Biochemist: A tyrosine sits between charged residues on a loop of our target, a DUF3788 family protein from an unclassified Bacteroides. The binder is a nanobody, and both chains are numbered sequentially.

Target: MSENVFLSKDVNPTEELIKANLADNYAQLEEIRKFIDDTFGETLEEWKNYGEKIGWLLKKLYKKRNLFFITVCDGYFNVTFVFGDKAVDSIVDSEISPSLKTALMEARKYAEGRGLSIKVEDDIYLPDIKKLLQIKVNN

Starting nanobody: EVQLVESGGGLVQTGGSLRLSCTASGSISKFGSMGWYRQVPGTQYELVAGITSDGETSYEDSVKGRFTISRDNAKNTLYLQMNSLKPEDTGMYYCAGRIFPPFADSWGQGTQVTVSS

Predicted complex (target, then binder):
Amino acid sequence: MSENVFLSKDVNPTEELIKANLADNYAQLEEIRKFIDDTFGETLEEWKNYGEKIGWLLKKLYKKRNLFFITVCDGYFNVTFVFGDKAVDSIVDSEISPSLKTALMEARKYAEGRGLSIKVEDDIYLPDIKKLLQIKVNN
Amino acid sequence: EVQLVESGGGLVQTGGSLRLSCTASGSISKFGSMGWYRQVPGTQYELVAGITSDGETSYEDSVKGRFTISRDNAKNTLYLQMNSLKPEDTGMYYCAGRIFPPFADSWGQGTQVTVSS
Repeated sequence: MSENVFLSKDVNPTEELIKANLADNYAQLEEIRKFIDDTFGETLEEWKNYGEKIGWLLKKLYKKRNLFFITVCDGYFNVTFVFGDKAVDSIVDSEISPSLKTALMEARKYAEGRGLSIKVEDDIYLPDIKKLLQIKVNN
Repeated sequence: EVQLVESGGGLVQTGGSLRLSCTASGSISKFGSMGWYRQVPGTQYELVAGITSDGETSYEDSVKGRFTISRDNAKNTLYLQMNSLKPEDTGMYYCAGRIFPPFADSWGQGTQVTVSS
């Protein structure tokens, strides 16, 4: 079952709706956006609907690369990365939280890599997300 | 919900060839990636060959040069051409596709490949 608040292709997500649904955790999204702007410079955001079961995801693009996807939920959001083998090796060797390393290593490998989804319901994983962004860009 | 059905498995002698097919009940063009996985007797699945919607392929080291993955969006079919087969290629082969990260994947029921000495 999808926790995404934006399922219908007929209702385009807006920043007002994002803010309303994320409530206190909108600040976490803004902190991630600021980190990206400060660290990588100009990036793009693009909404895409992936069907009725998945819904709308927010893509964050840097030099045509997709850095991550965001799923907006009721009071929280998920950040999803896709990592190739080189990036996975870097993450395992890094100071990323052990629970995230475990989740990544248990993820199924697909042609494009392994997925890692992080539930952001407070600020606990923000340092991890910032480090993962740097790893994603460098690999 | 797209369903995947594998076919083309069977018994073949060392050095032989098989072509696996994976036919979908709907459009495979919406899968961001598809792949063939094999279950090694015992415990785990490994990605044998994968292909993205852009046509980029990847192969497990032991099959490079012997196996070729391809997809035909018009026929909603994924293929695995398996040449120069070895006894260690024996296993149950599964077709799987992922619409998109974070997920939704579809898996077939598998087709048995047995390579005799």

Structural biologist: That tyrosine is the target's Y110. The nanobody's CDR3 reaches both its loop and a neighbouring patch formed by target Y50, L57 and F69. All structures and binding changes here come from computer predictions, with nothing measured.

Biochemist: What happens with S to G at position 33, in CDR1, and T to I at position 52, in CDR2?

Structural biologist: A predicted loss. Binder S33 hydrogen-bonds to target E112, and binder T52 rests against target A111. Glycine has no hydroxyl to offer, which may matter, but the mutant's placement is too uncertain to show its contacts.

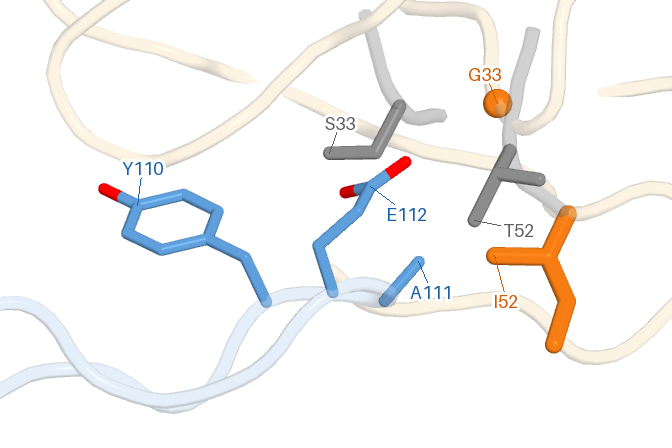
S to G at position 33 and T to I at position 52 near target Y110, A111 and E112, with old side chains gray, new ones orange and target residues blue. In every panel, a dashed line is a polar contact in that particular model; the text follows the consensus of the predictions, so the two can differ.

Biochemist: And M to Y at position 34, in CDR1, with D to W at position 105, in CDR3?

Structural biologist: The pair is predicted to be harmful. Binder M34 only grazes target A111, whereas D105 lies against target Y110 and hydrogen-bonds to it. No reliable complex emerges, though tryptophan could not accept that bond as a carboxylate does.

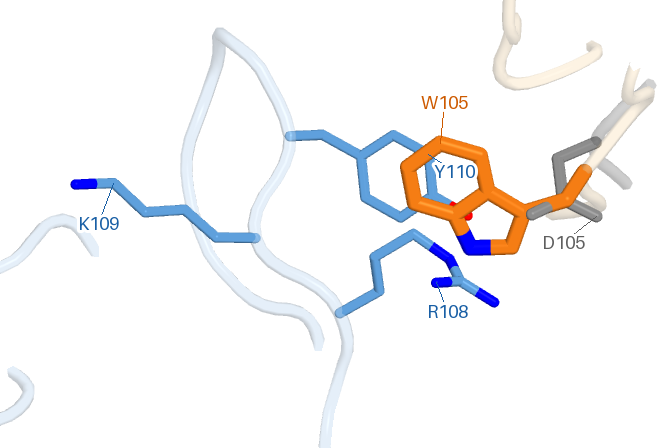
D to W at position 105, overlaid on the parent's pose beside target R108, K109 and Y110.

Biochemist: Suppose we combine S to M at position 33, T to I at position 52 and F to I at position 100.

Structural biologist: The predicted effect is negative. Methionine removes the hydroxyl that bonds to target E112, while the substitution in CDR3 shrinks a side chain touching target Y50, L57 and F69. The binding mode is unresolved, so I cannot apportion blame.

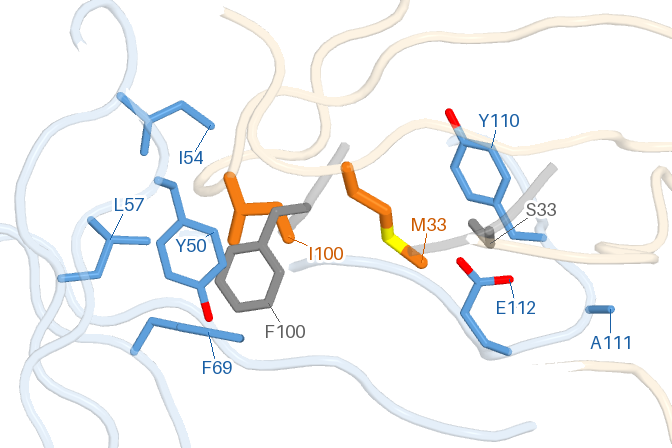
F to I at position 100 and S to M at position 33, with target Y50, L57, F69 and E112.

Biochemist: What about F to I at position 100 with D to E at position 105?

Structural biologist: A predicted gain, so this mutant becomes the parent sequence. Binder I100 gives up target L57 but keeps Y50 and F69. Binder E105 retains the hydrogen bond to target Y110 and adds a salt bridge to R108, plausibly because glutamate reaches farther. Meanwhile, framework Y37 loses its bond to the target's K109 backbone. The bridge is an attractive explanation, but neither substitution is tested alone.

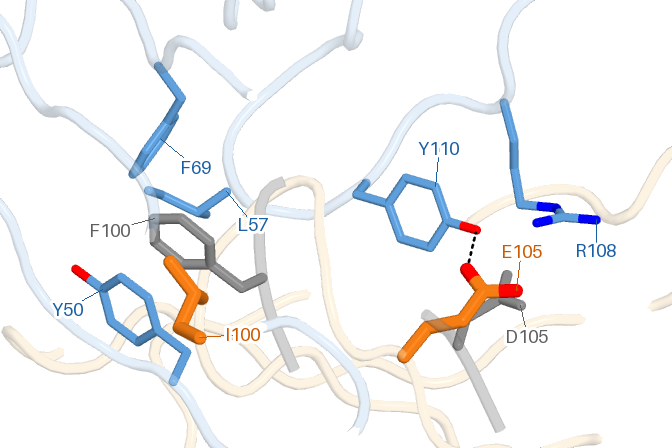
F to I at position 100 and D to E at position 105 among target Y50, L57, F69, R108 and Y110.

Biochemist: How does S to V at position 33 fare with I to W at position 51, in CDR2?

Structural biologist: It is predicted to be harmful. Valine cannot hydrogen-bond to target E112, and tryptophan adds bulk where binder I51 hardly meets target A111. Either could contribute, since the new arrangement is uncertain.

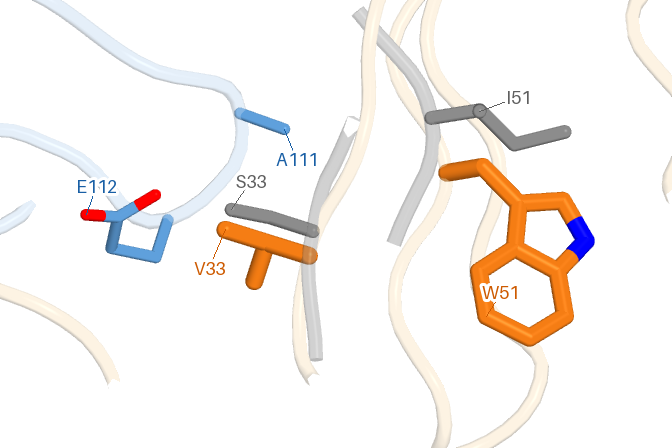
S to V at position 33 and I to W at position 51 near target A111 and E112.

Biochemist: Take S to N at position 33, S to N at position 58 and I to N at position 100.

Structural biologist: A large predicted loss, without a dependable structure. Binder S58, in CDR2, only skims target A111. Asparagine might not reproduce serine's bond to target E112, and a polar amide seems a poor replacement for isoleucine against the target's Y50 and F69 rings.

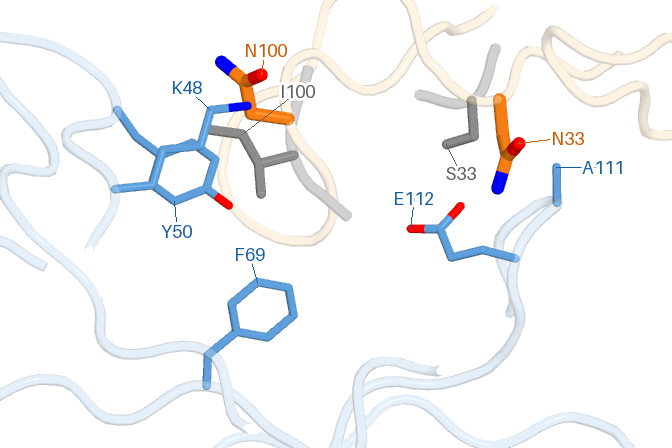
I to N at position 100 and S to N at position 33, with target Y50, F69 and E112.

Biochemist: Within CDR3, what about R to D at position 98, I to L at position 100 and P to K at position 101?

Structural biologist: The predicted effect is strongly negative. In the parent sequence, R98 bonds to target Y110 and forms a salt bridge with E112, which binder P101 also touches. Aspartate could repel that glutamate, and losing proline could loosen CDR3. Leucine is the conservative substitution, but with no trustworthy geometry I cannot clear it.

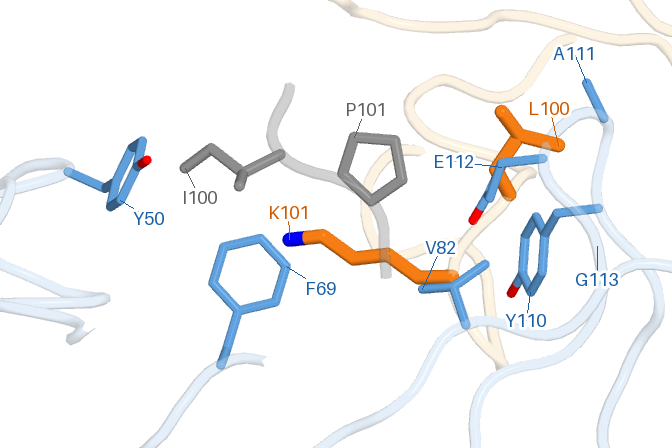
I to L at position 100 and P to K at position 101, overlaid on the parent's pose near target Y50, F69, Y110 and E112.

Biochemist: And F to Y at position 103 with E to Y at position 105?

Structural biologist: Together they are predicted to be very harmful. Binder F103 nestles against target L57, F69 and T80, where an added hydroxyl may fit poorly. Tyrosine at 105 cannot form the salt bridge to target R108. Both are inferences, as the mutant has no convincing placement.

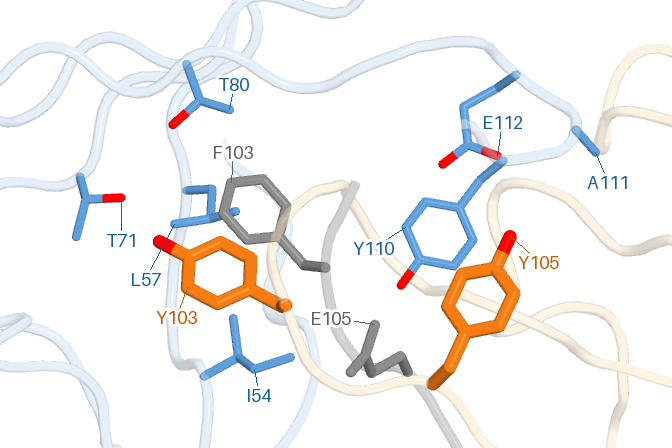
F to Y at position 103 and E to Y at position 105, with target L57, T80 and Y110.

Biochemist: Consider S to D at position 33, R to H at position 98 and P to S at position 101.

Structural biologist: A large predicted loss. All three parent residues contact target E112. Aspartate puts a negative charge beside it while arginine's positive charge goes, so repulsion is plausible, although the model settles on no clear interface.

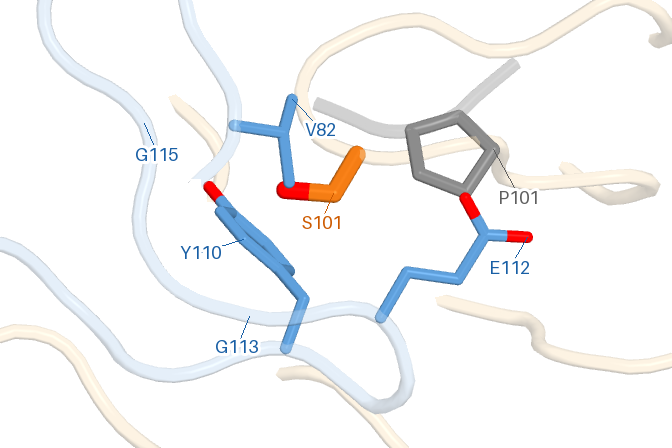
P to S at position 101 near target V82, Y110 and E112.

Biochemist: What comes of G to H at position 32, R to V at position 98 and F to I at position 103?

Structural biologist: The predicted effect is positive, and all three enter the parent sequence. Binder V98 still lies against target Y110 but gives up the hydrogen bond and the E112 salt bridge. It also removes a positive charge close to target R108, which may compensate. Binder I103 keeps target L57 and T80 but loses F69, while H32, in CDR1, brushes target E112 where glycine had no steady contact. Binder P101 now meets target V82 and Y110. No single substitution earns the credit, but arginine is evidently dispensable here.

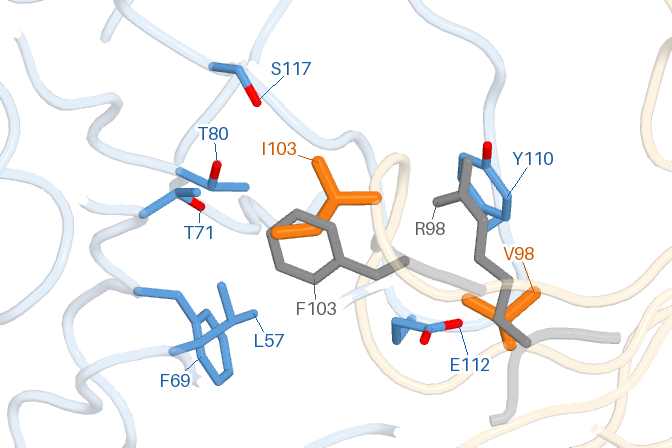
F to I at position 103 and R to V at position 98 among target L57, F69, T80, Y110 and E112.

Biochemist: How about S to Y at position 33 with I to N at position 100?

Structural biologist: That is predicted to be strongly harmful. A bulky ring replaces the small hydrogen-bond donor at target E112, and an amide replaces the hydrocarbon against target Y50 and F69. The complex is poorly defined, so either may be responsible.

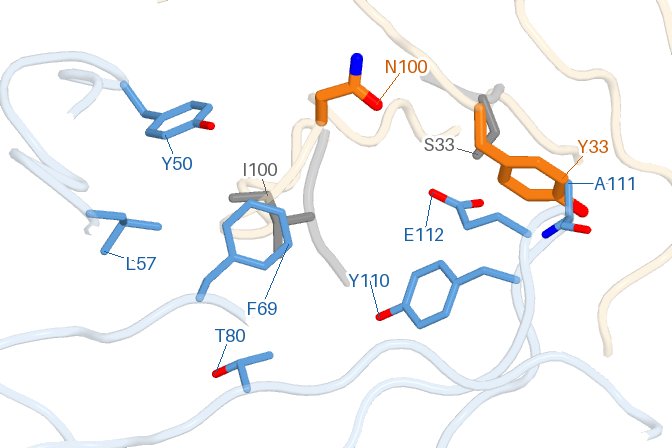
S to Y at position 33 and I to N at position 100, overlaid on the parent's pose with target Y50, F69 and E112.

Biochemist: And S to T at position 33 with G to D at position 50, in CDR2?

Structural biologist: A large predicted loss, with the docking left uncertain. Threonine keeps a hydroxyl, though its methyl might disturb the bond to target E112. Binder G50 scarcely reaches target A111, and aspartate there may bring an unwelcome charge near the acidic E112.

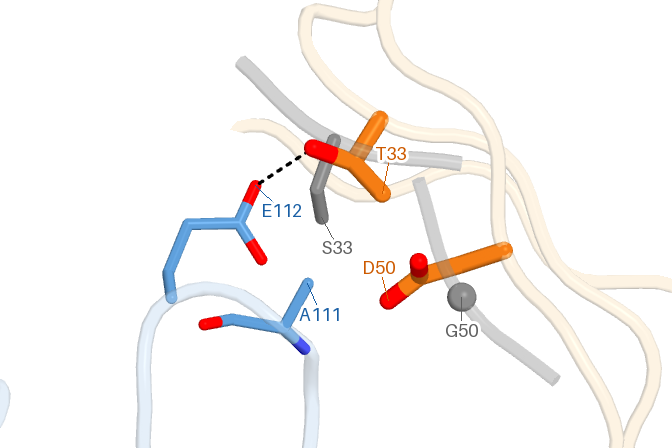
S to T at position 33 and G to D at position 50 beside target A111 and E112.

Biochemist: What about G to N at position 50 with P to T at position 102?

Structural biologist: They are predicted to be helpful, and the parent sequence takes both. The neutral binder N50 settles against target A111, as does framework L47, which leaves Y110. In CDR3, P102 had touched target G115, whereas T102 makes a backbone hydrogen bond to target Y110. Binder I103 also gains target F69. Closer packing and the new bond may both contribute.

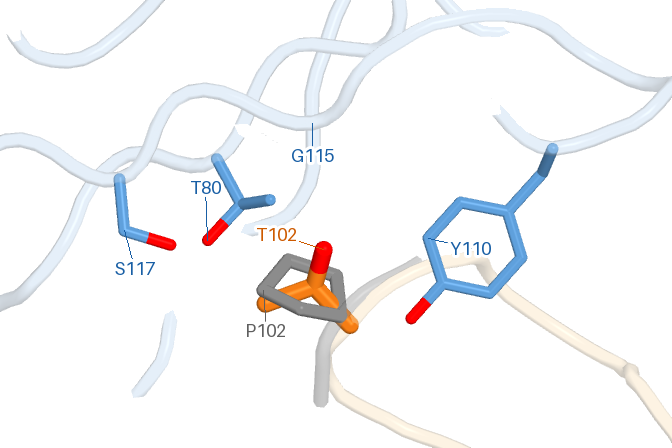
P to T at position 102 with target T80, Y110, G115 and S117.

Biochemist: Suppose we make S to R at position 33 and I to S at position 103.

Structural biologist: The predicted effect is sharply negative. Arginine could in principle pair with target E112, but it is much longer than serine. At 103, serine probably cannot cover target L57, F69 and T80 as isoleucine does. There is no credible structure to check either idea.

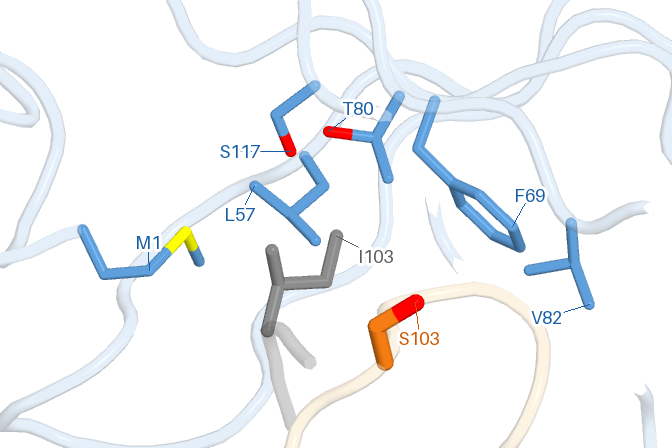
I to S at position 103, overlaid on the parent's pose near target L57, F69 and T80.

Biochemist: And N to Q at position 50, I to R at position 99 and E to H at position 105?

Structural biologist: A large predicted loss, even though binder Q50 adds a hydrogen bond to the target's A111 backbone. Binder R99 keeps isoleucine's contact with target Y50 but brings a positive charge near target K48. Binder H105 loses the salt bridge to target R108 and only grazes Y110, and T102's backbone bond disappears too. Those costs seem to outweigh the added bond.

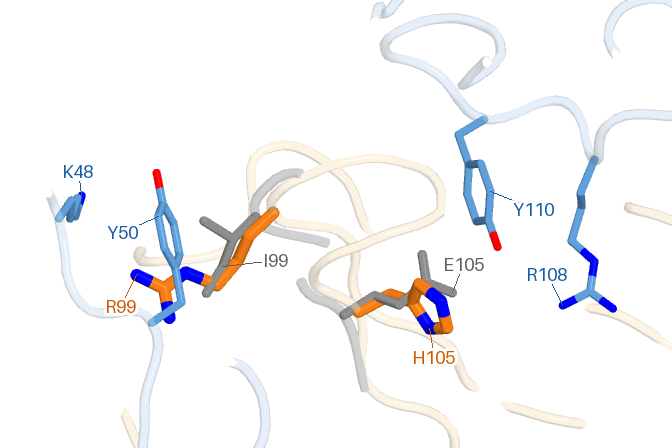
E to H at position 105 and I to R at position 99, with target K48, Y50, R108 and Y110.

Biochemist: Which design comes out best overall?

Structural biologist: The parent sequence carrying H32, N50, V98, I100, T102, I103 and E105, a large predicted gain over the start. Its interface is modelled with confidence, and there H32 joins S33 in hydrogen-bonding to target E112.

Best nanobody: EVQLVESGGGLVQTGGSLRLSCTASGSISKFHSMGWYRQVPGTQYELVANITSDGETSYEDSVKGRFTISRDNAKNTLYLQMNSLKPEDTGMYYCAGVIIPTIAESWGQGTQVTVSS

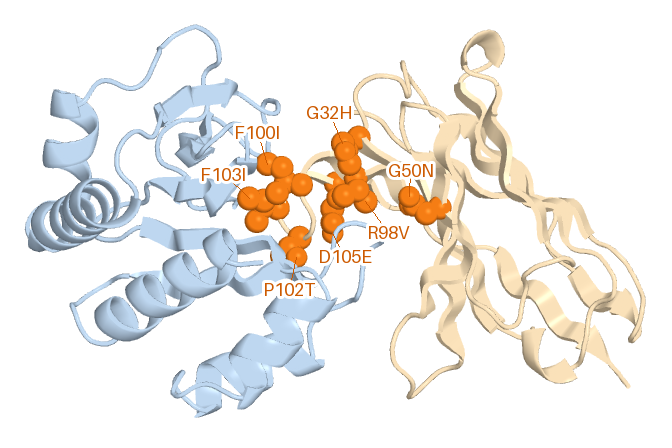
The whole final complex, with the target pale blue, the nanobody pale orange and side chains that differ from the start as orange spheres.

Biochemist: So what does this target want from a binder?

Structural biologist: The predictions favor nonpolar CDR3 side chains, with I99, I100 and I103 covering the target's Y50, L57, F69 and T80 patch. Around target Y110 they favor binder V98, P101, a backbone bond from T102, and a glutamate at 105 that also pairs with target R108. Framework Y37, Y45 and W107 flank that arginine, while binder L47 and a neutral N50 meet target A111.

They also favor keeping binder S33 at target E112, since every mutant replacing it brings a predicted loss. They disfavor polar residues at binder 100 and 103, aromatic ones at 105, added acids near target E112 and positive charge near target K48. Because substitutions always come in groups, each preference remains an inference.